The target is a DUF6284 family protein from Micromonosporaceae, possibly just one domain of it.

Target sequence: MGKVPLHSLDLGQEPSINDLAAIEREWPLIEAELAVLDAEIALIYAADRGGPSPLDWRRLRRAEARVTRVAAELAARPVAWKAVA

Starting binder: SKEAARKLRKAIKDFKKDPSEESFKELIKLIEEFLKEDISEKDKERIEKYEIIIIYGFNQIIKGEATPEDLDELELAIETLDKLVLRIMLRQ

Co-folded model of the target and the binder:
Amino acid sequence: MGKVPLHSLDLGQEPSINDLAAIEREWPLIEAELAVLDAEIALIYAADRGGPSPLDWRRLRRAEARVTRVAAELAARPVAWKAVA
Amino acid sequence: SKEAARKLRKAIKDFKKDPSEESFKELIKLIEEFLKEDISEKDKERIEKYEIIIIYGFNQIIKGEATPEDLDELELAIETLDKLVLRIMLRQ
């Protein structure tokens, strides 16, 4: 449960240590999610153009596998964000 | 709805072109409104995460402390949010 009260992050407010840790931890997942989204959108548009190619399907499969792997890695890690010293 | 997604995607484009306090506030408002739509909990969690990154990145910009890495992170979050909203809209 990584929900942050967004209204506590008004303009000009300094980011918290938790905000920075969330960004660092989630970065690889966001990159993997973008690749899945790109592949999915390409498949939807390909339906209008004669259907998806084998390359389109392979890209989706590879992107999905990466998301699964990265998500599992993040879920297996304890809260090991930057040591508070 | 598709209208909520369209409004949000426009706000994303406007913020990307001109990251001002006005475009930022409109973007956050429309993200919060979109989160009230009938979307999966998994997608809500993704959107909330991207929103946090956008807030952080904009704060760095207005402080004059944004690094190239901060800008790259902001851009990735914005692009990924836009694609997620598009995917949600196309699947409805």
């Amino acid at each position: 449960m990584g929900k942050v009260p967004l209204h506590s992050l008004d303009l000009g407010q300094e980011p918290s240590i938790n905000d920075l840790a969330a960004i660092e931890r989630e970065w690889p997942l966001i990159e993997a999610e973008l690749a899945v989204l790109d592949a999915e959108i390409a498949l939807i548009y390909a339906a209008d153009r004669g259907g998806p190619s084998p390359l389109d399907w392979r890209r989706l499969r590879r992107a999905e596998a990466r998301v699964t792997r990265v998500a599992a890695e993040l879920a297996a890690r304890p809260v090991a964000w930057k040591a508070v010293a | 709805s598709k209208e909520a997604a369209r409004k949000l995607r426009k706000a994303i484009k406007d913020f990307k072109k001109d990251p001002s306090e006005e475009s930022f506030k409109e973007l956050i408002k429309l993200i919060e409104e979109f989160l009230k739509e009938d979307i999966s909990e998994k997608d809500k969690e993704r959107i909330e995460k991207y929103e946090i990154i956008i807030i952080y990145g904009f704060n760095q910009i207005i402080k004059g402390e944004a690094t190239p890495e901060d800008l790259d992170e902001l851009e990735l979050a914005i692009e990924t949010l836009d694609k997620l909203v598009l995917r949600i809209m196309l699947r409805q």

All structures and effects on binding here are a model's predictions, plausible but never measured.

The first step, Leu86→Phe in the binder's fourth helix, was expected to hurt. Leucine had rested against the target's Ile41, and the ring reached Tyr45 as well. But the binder's Leu90 lost its own contact with Tyr45, and its Ile55 left the target's Leu9. The larger side chain may have displaced a useful neighbour, and the starting binder remained the working design.

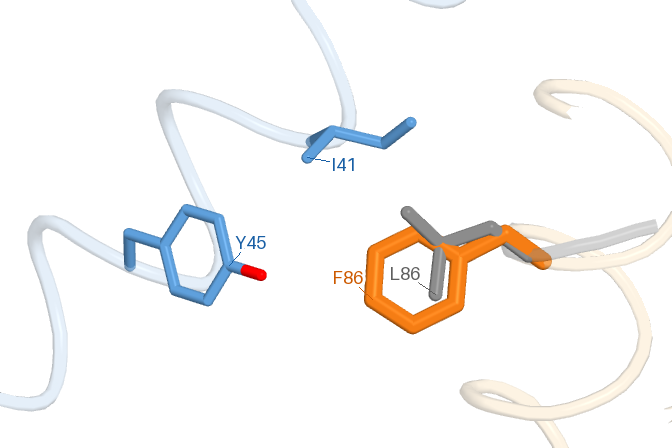
Leu86→Phe beside target Ile41 and Tyr45, with the old side chain gray, the new one orange and target residues blue. Here and below, any dashes link polar atoms that lie close in one sampled model; the text goes by what most predictions agree on, which may be fewer bonds.

Glu21→Leu/Leu86→Val was expected to hurt badly. Glu21, in the second helix, had made no lasting contact, while Leu86 had covered the target's Ile41. Valine is shorter and less comfortable in a helix, but the variant could not be placed reliably on the target, and neither swap can be blamed alone.

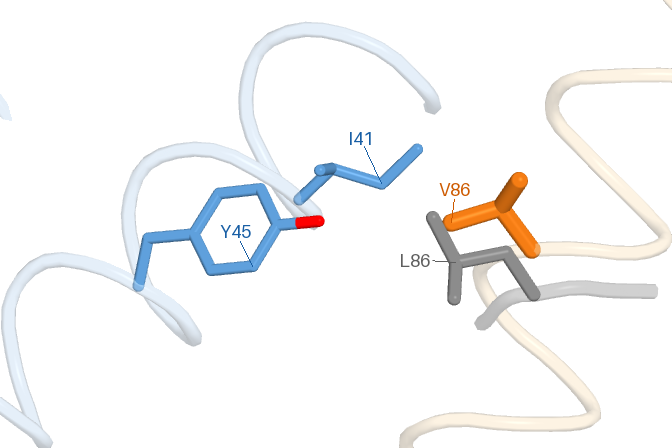
Leu86→Val with target Ile41 and Tyr45.

Leu90→Arg, near the end of the fourth helix, was also expected to hurt. Leucine had lain across the target's Ile44 and Tyr45, whereas arginine kept only Ile44. The binder's Thr80 also came away from the target's Ile30. A flexible, charged side chain was probably a poor cover for this hydrophobic patch.

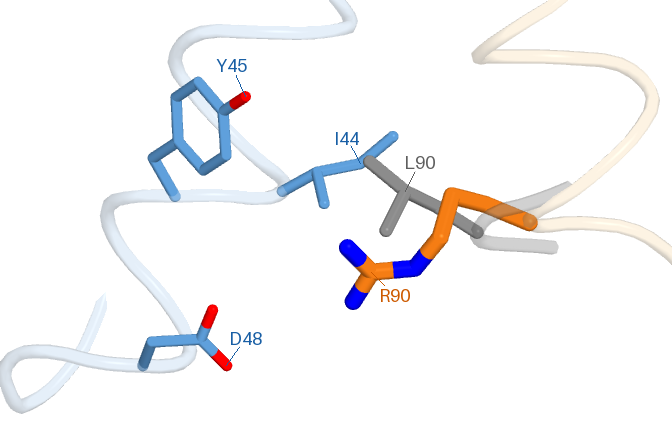
Leu90→Arg near target Ile44, Tyr45 and Asp48.

Leu90→Phe was expected to hurt too, with the same losses at the target's Tyr45 and Ile30. Since phenylalanine is hydrophobic, the position seemed to need leucine's shape as well as its nonpolar character.

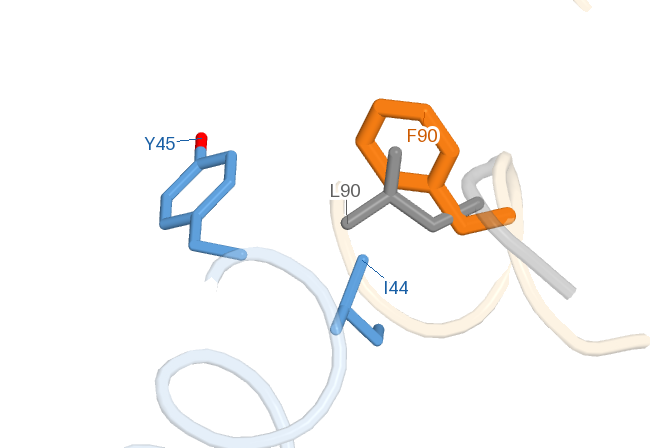
Leu90→Phe against target Ile44 and Tyr45.

With Leu86→Asn, the expected effect was again harmful. Asparagine still touched the target's Ile41, but the binder's Leu90 lost Tyr45 and its Ile55 lost Leu9, just as with phenylalanine. A larger and a more polar replacement had cost the same contacts, suggesting that leucine helped seat the helix.

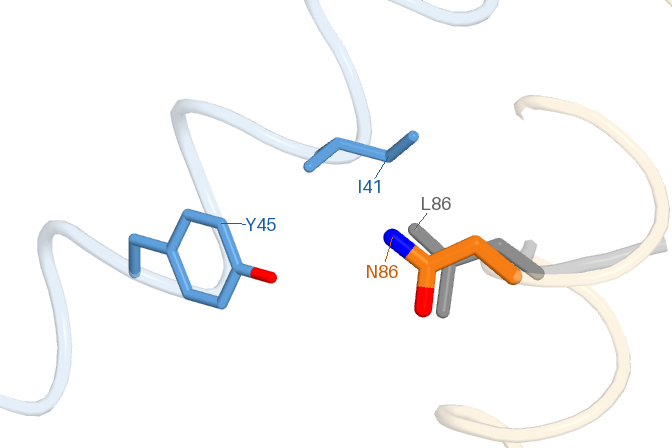
Leu86→Asn beside target Ile41 and Tyr45.

Glu21→Phe was expected to make little difference and was not kept. Where glutamate had found no steady partner, the ring met the target's Val4. A contact so near the end of the target chain, which may be mobile, perhaps offered little.

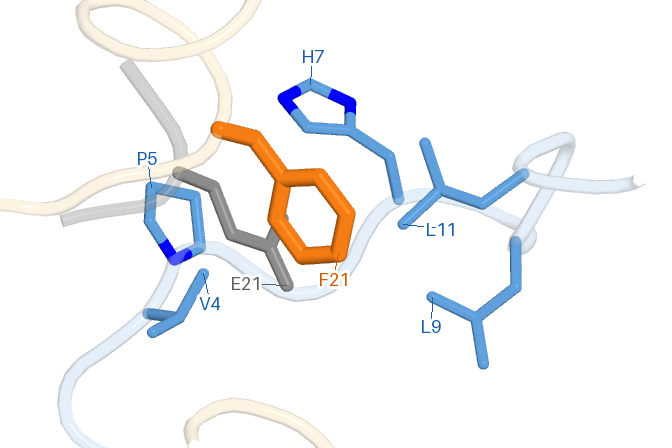
Glu21→Phe near target Val4, Pro5, His7, Leu9 and Leu11.

The pair Glu51→Asp/Leu76→Glu was expected to hurt. In the third helix, shortening Glu51 removed only a faint touch on the target's Leu6. In the fourth, Leu76 had nestled among the target's Trp27, Ile30 and Glu31; glutamate kept only Trp27 and put a negative charge near Glu31. The binder shifted, and its Lys49 lost Ile30 and a salt bridge to Glu33. Repulsion and lost packing at position 76 were plausible causes, though that swap was not tested alone.

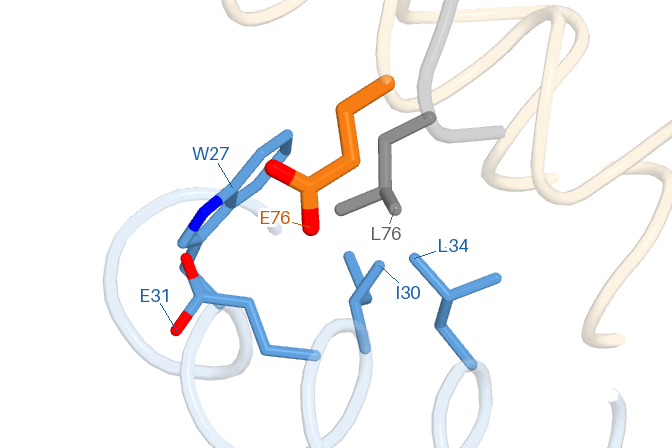
Leu76→Glu among target Trp27, Ile30, Glu31 and Leu34.

Leu90→Gln was expected to hurt severely. No dependable binding arrangement emerged, so there were no new contacts to read. Presumably the polar amide could not replace leucine over the target's Ile44 and Tyr45.

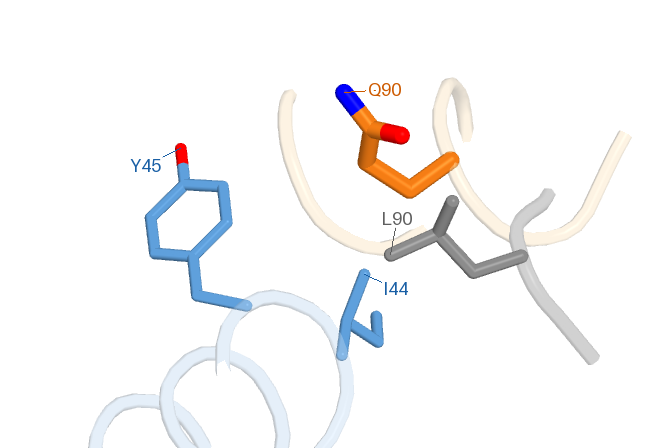
Leu90→Gln with target Ile44 and Tyr45.

Arg46→Val/Tyr56→Phe, both in the third helix, was expected to hurt a great deal. Arg46 had only grazed the target's Glu33, and Tyr56 had leaned on its Leu20. The swaps removed a positive charge and a hydroxyl, and the model no longer settled on a complex. The old contacts did not explain so large a loss.

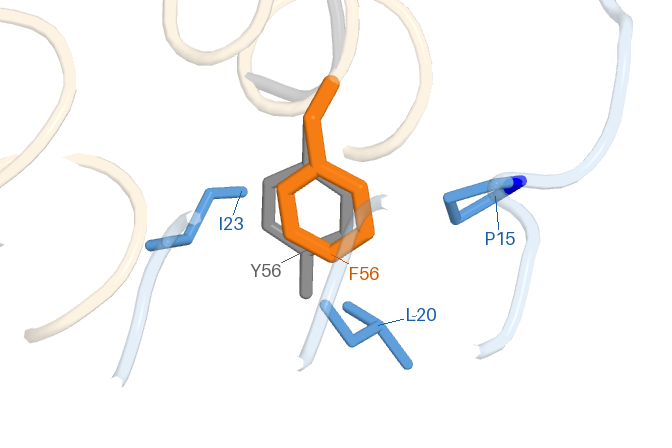
Tyr56→Phe, overlaid on the earlier design's pose, near target Pro15, Leu20 and Ile23.

Leu90→Ile/Arg91→Phe was likewise expected to hurt badly, leaving the binder's placement uncertain. Leu90 had covered the target's Ile44 and Tyr45, while Arg91 had brushed Glu40 and Ile44. Isoleucine branches closer to the backbone than leucine and may have fitted poorly, but losing a positive charge beside Glu40 could also have mattered.

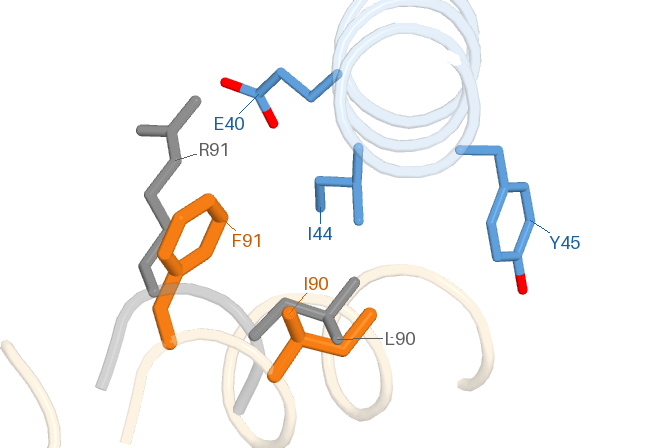
Leu90→Ile/Arg91→Phe beside target Glu40, Ile44 and Tyr45.

Leu76→Phe was expected to help, and it entered the working design. The ring kept leucine's contacts with the target's Trp27, Ile30 and Glu31 and extended to Leu34. As the binder shifted, its Ile52 reached Asp19 and its Ile55 reached Pro15, while Lys49 lost Ile30 and both Lys49 and Tyr50 gave up polar bonds to Glu33. A similar shift had accompanied glutamate at position 76, so fuller coverage of the hydrophobic surface was the likelier source of the gain.

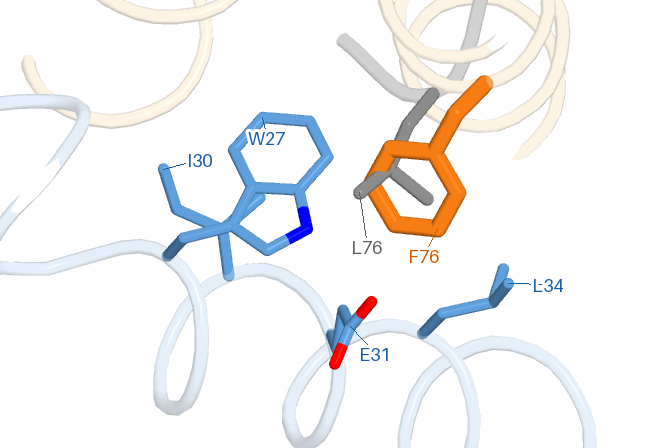
Leu76→Phe among target Trp27, Ile30, Glu31 and Leu34.

The next step, Phe76→Gly, was expected to hurt heavily, and no trustworthy complex was found. Glycine removed everything that had covered the target from Trp27 to Leu34, and it also tends to loosen helices. The result fitted a role for position 76 as an anchor.

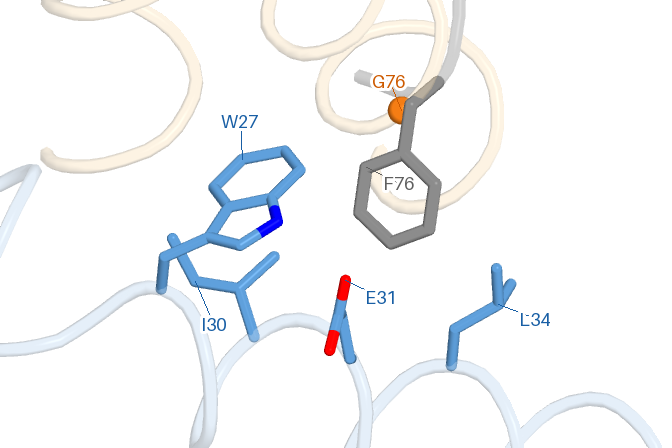
Phe76→Gly with target Trp27, Ile30, Glu31 and Leu34.

Arg46→Met was expected neither to help nor to hurt appreciably, and the working design stayed as it was. In the shifted arrangement, arginine had formed a salt bridge with the target's Glu33; methionine simply lay against that residue. The bridge was apparently dispensable, as those exposed to water often are.

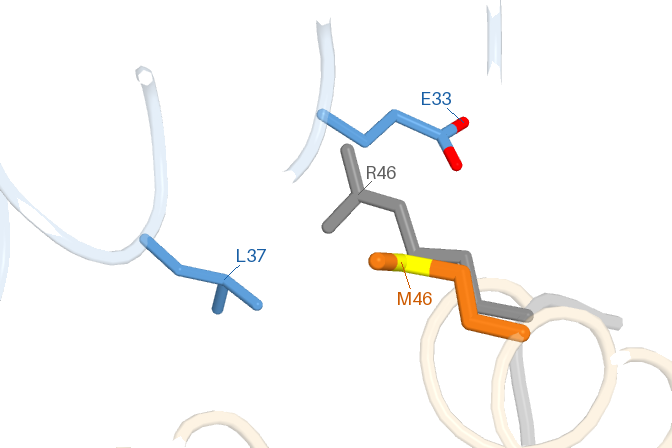
Arg46→Met near target Glu33 and Leu37.

Lys83→Tyr, in the fourth helix, was expected to hurt. Lysine had done double duty, laying its carbon chain along the target's Leu34, Leu37 and Ile41 while its charged tip paired with Asp38. Tyrosine touched the same residues but lost the salt bridge, and the binder moved. Here the charge seemed to matter, although the ring's bulk may have contributed.

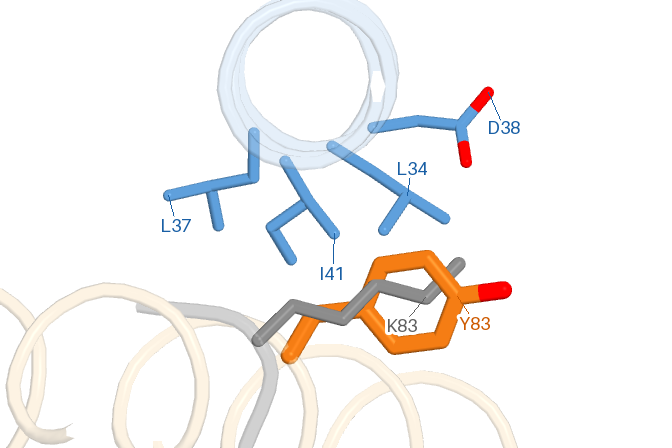
Lys83→Tyr along target Leu34, Leu37, Asp38 and Ile41.

Together, Arg46→Met/Glu73→Arg were expected to help, and both swaps were carried forward. Methionine again traded the bridge to the target's Glu33 for simple contact. In the fourth helix, Arg73 stayed against the target's Trp27, as glutamate had, and added a salt bridge to Glu24. The target's Ile23 also exchanged the binder's Ile52 for its Lys49. Because Arg46→Met alone had been neutral, the benefit probably came from reversing the charge beside this acidic surface.

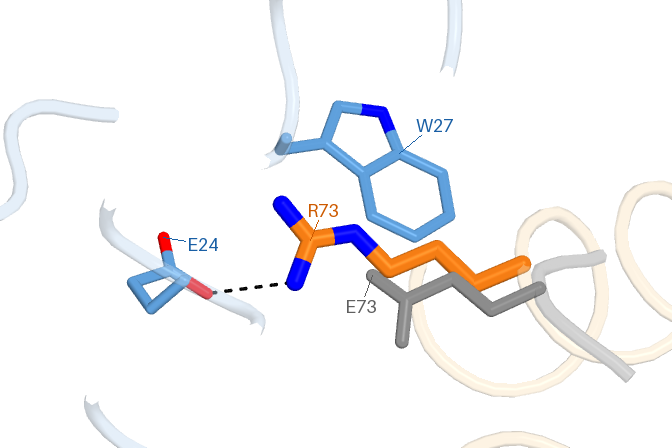
Glu73→Arg beside target Glu24 and Trp27.

Thr80→Ala, a turn along the helix from Phe76, was expected to help and joined the working design. Threonine had pressed on the target's Leu34, whereas alanine barely reached Leu34 and Leu37. The binder's Lys83 moved from Leu34 to Leu37, and its Met46 left Glu33. These contacts did not explain the gain. Alanine favors helices more than threonine does, and its small size may have eased the fit.

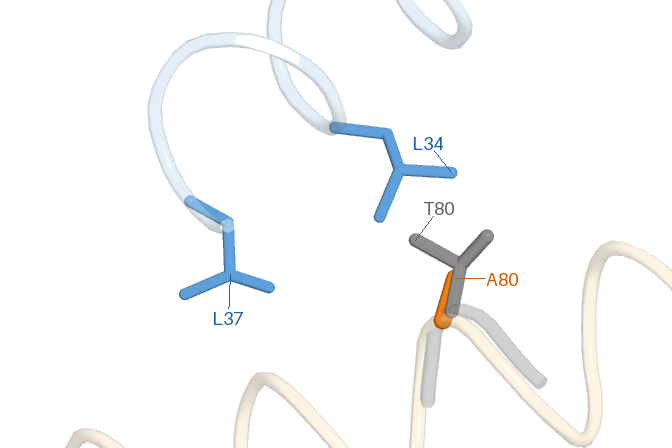
Thr80→Ala facing target Leu34 and Leu37.

For Tyr56→His, essentially no change was expected, and tyrosine was retained. Histidine rested on the target's Leu20 as tyrosine had, suggesting that either ring could serve.

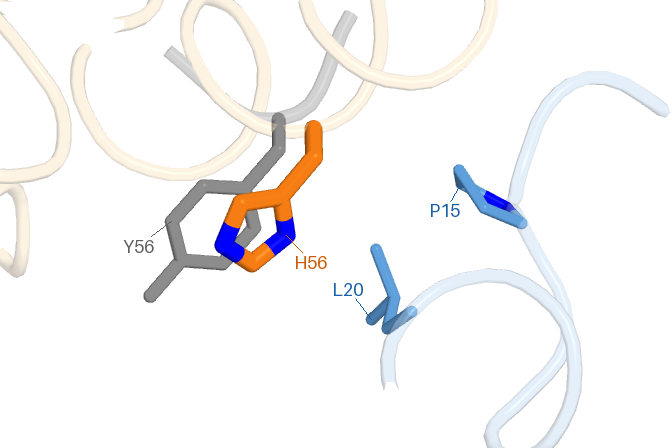
Tyr56→His near target Pro15 and Leu20.

The best design overall carried Arg46→Met/Glu73→Arg/Leu76→Phe/Thr80→Ala. It was expected to bind far better than the starting binder, and its interface was modelled with confidence.

Final binder: SKEAARKLRKAIKDFKKDPSEESFKELIKLIEEFLKEDISEKDKEMIEKYEIIIIYGFNQIIKGEATPEDLDRLEFAIEALDKLVLRIMLRQ

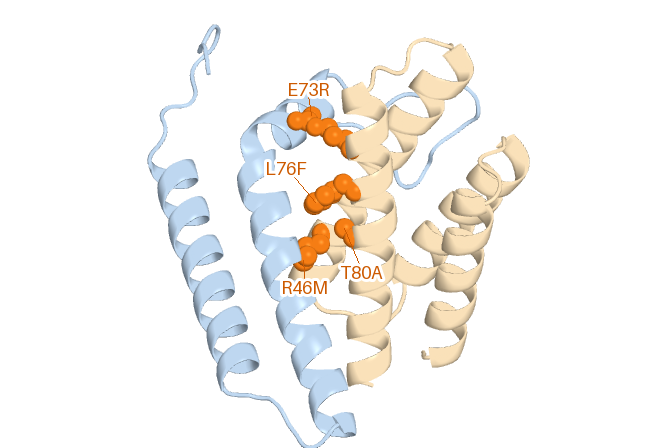
The final complex, with the target pale blue, the binder pale orange and the changed side chains as orange spheres.

The predictions favored a binder that covered the target's hydrophobic stripe from Trp27 to Tyr45 and met the flanking acids with positive charges. Along the binder's fourth helix, that meant a large aromatic at 76, a small alanine at 80, and leucines at 86 and 90 against the target's Ile41, Ile44 and Tyr45. Long basic side chains suited the edges, with Arg73 reaching the target's Glu24, Lys83 its Asp38 and Arg87 its Glu40, though Arg87 was never varied. The binder's third helix covered the target's Pro15, Leu20 and Ile23, with some freedom at binder positions 46 and 56. The predictions argued against acidic side chains facing the target's Glu24 or Glu31, stripping position 76 bare, giving up the charge at 83, and putting polar or bulkier residues in place of the leucines at 86 and 90.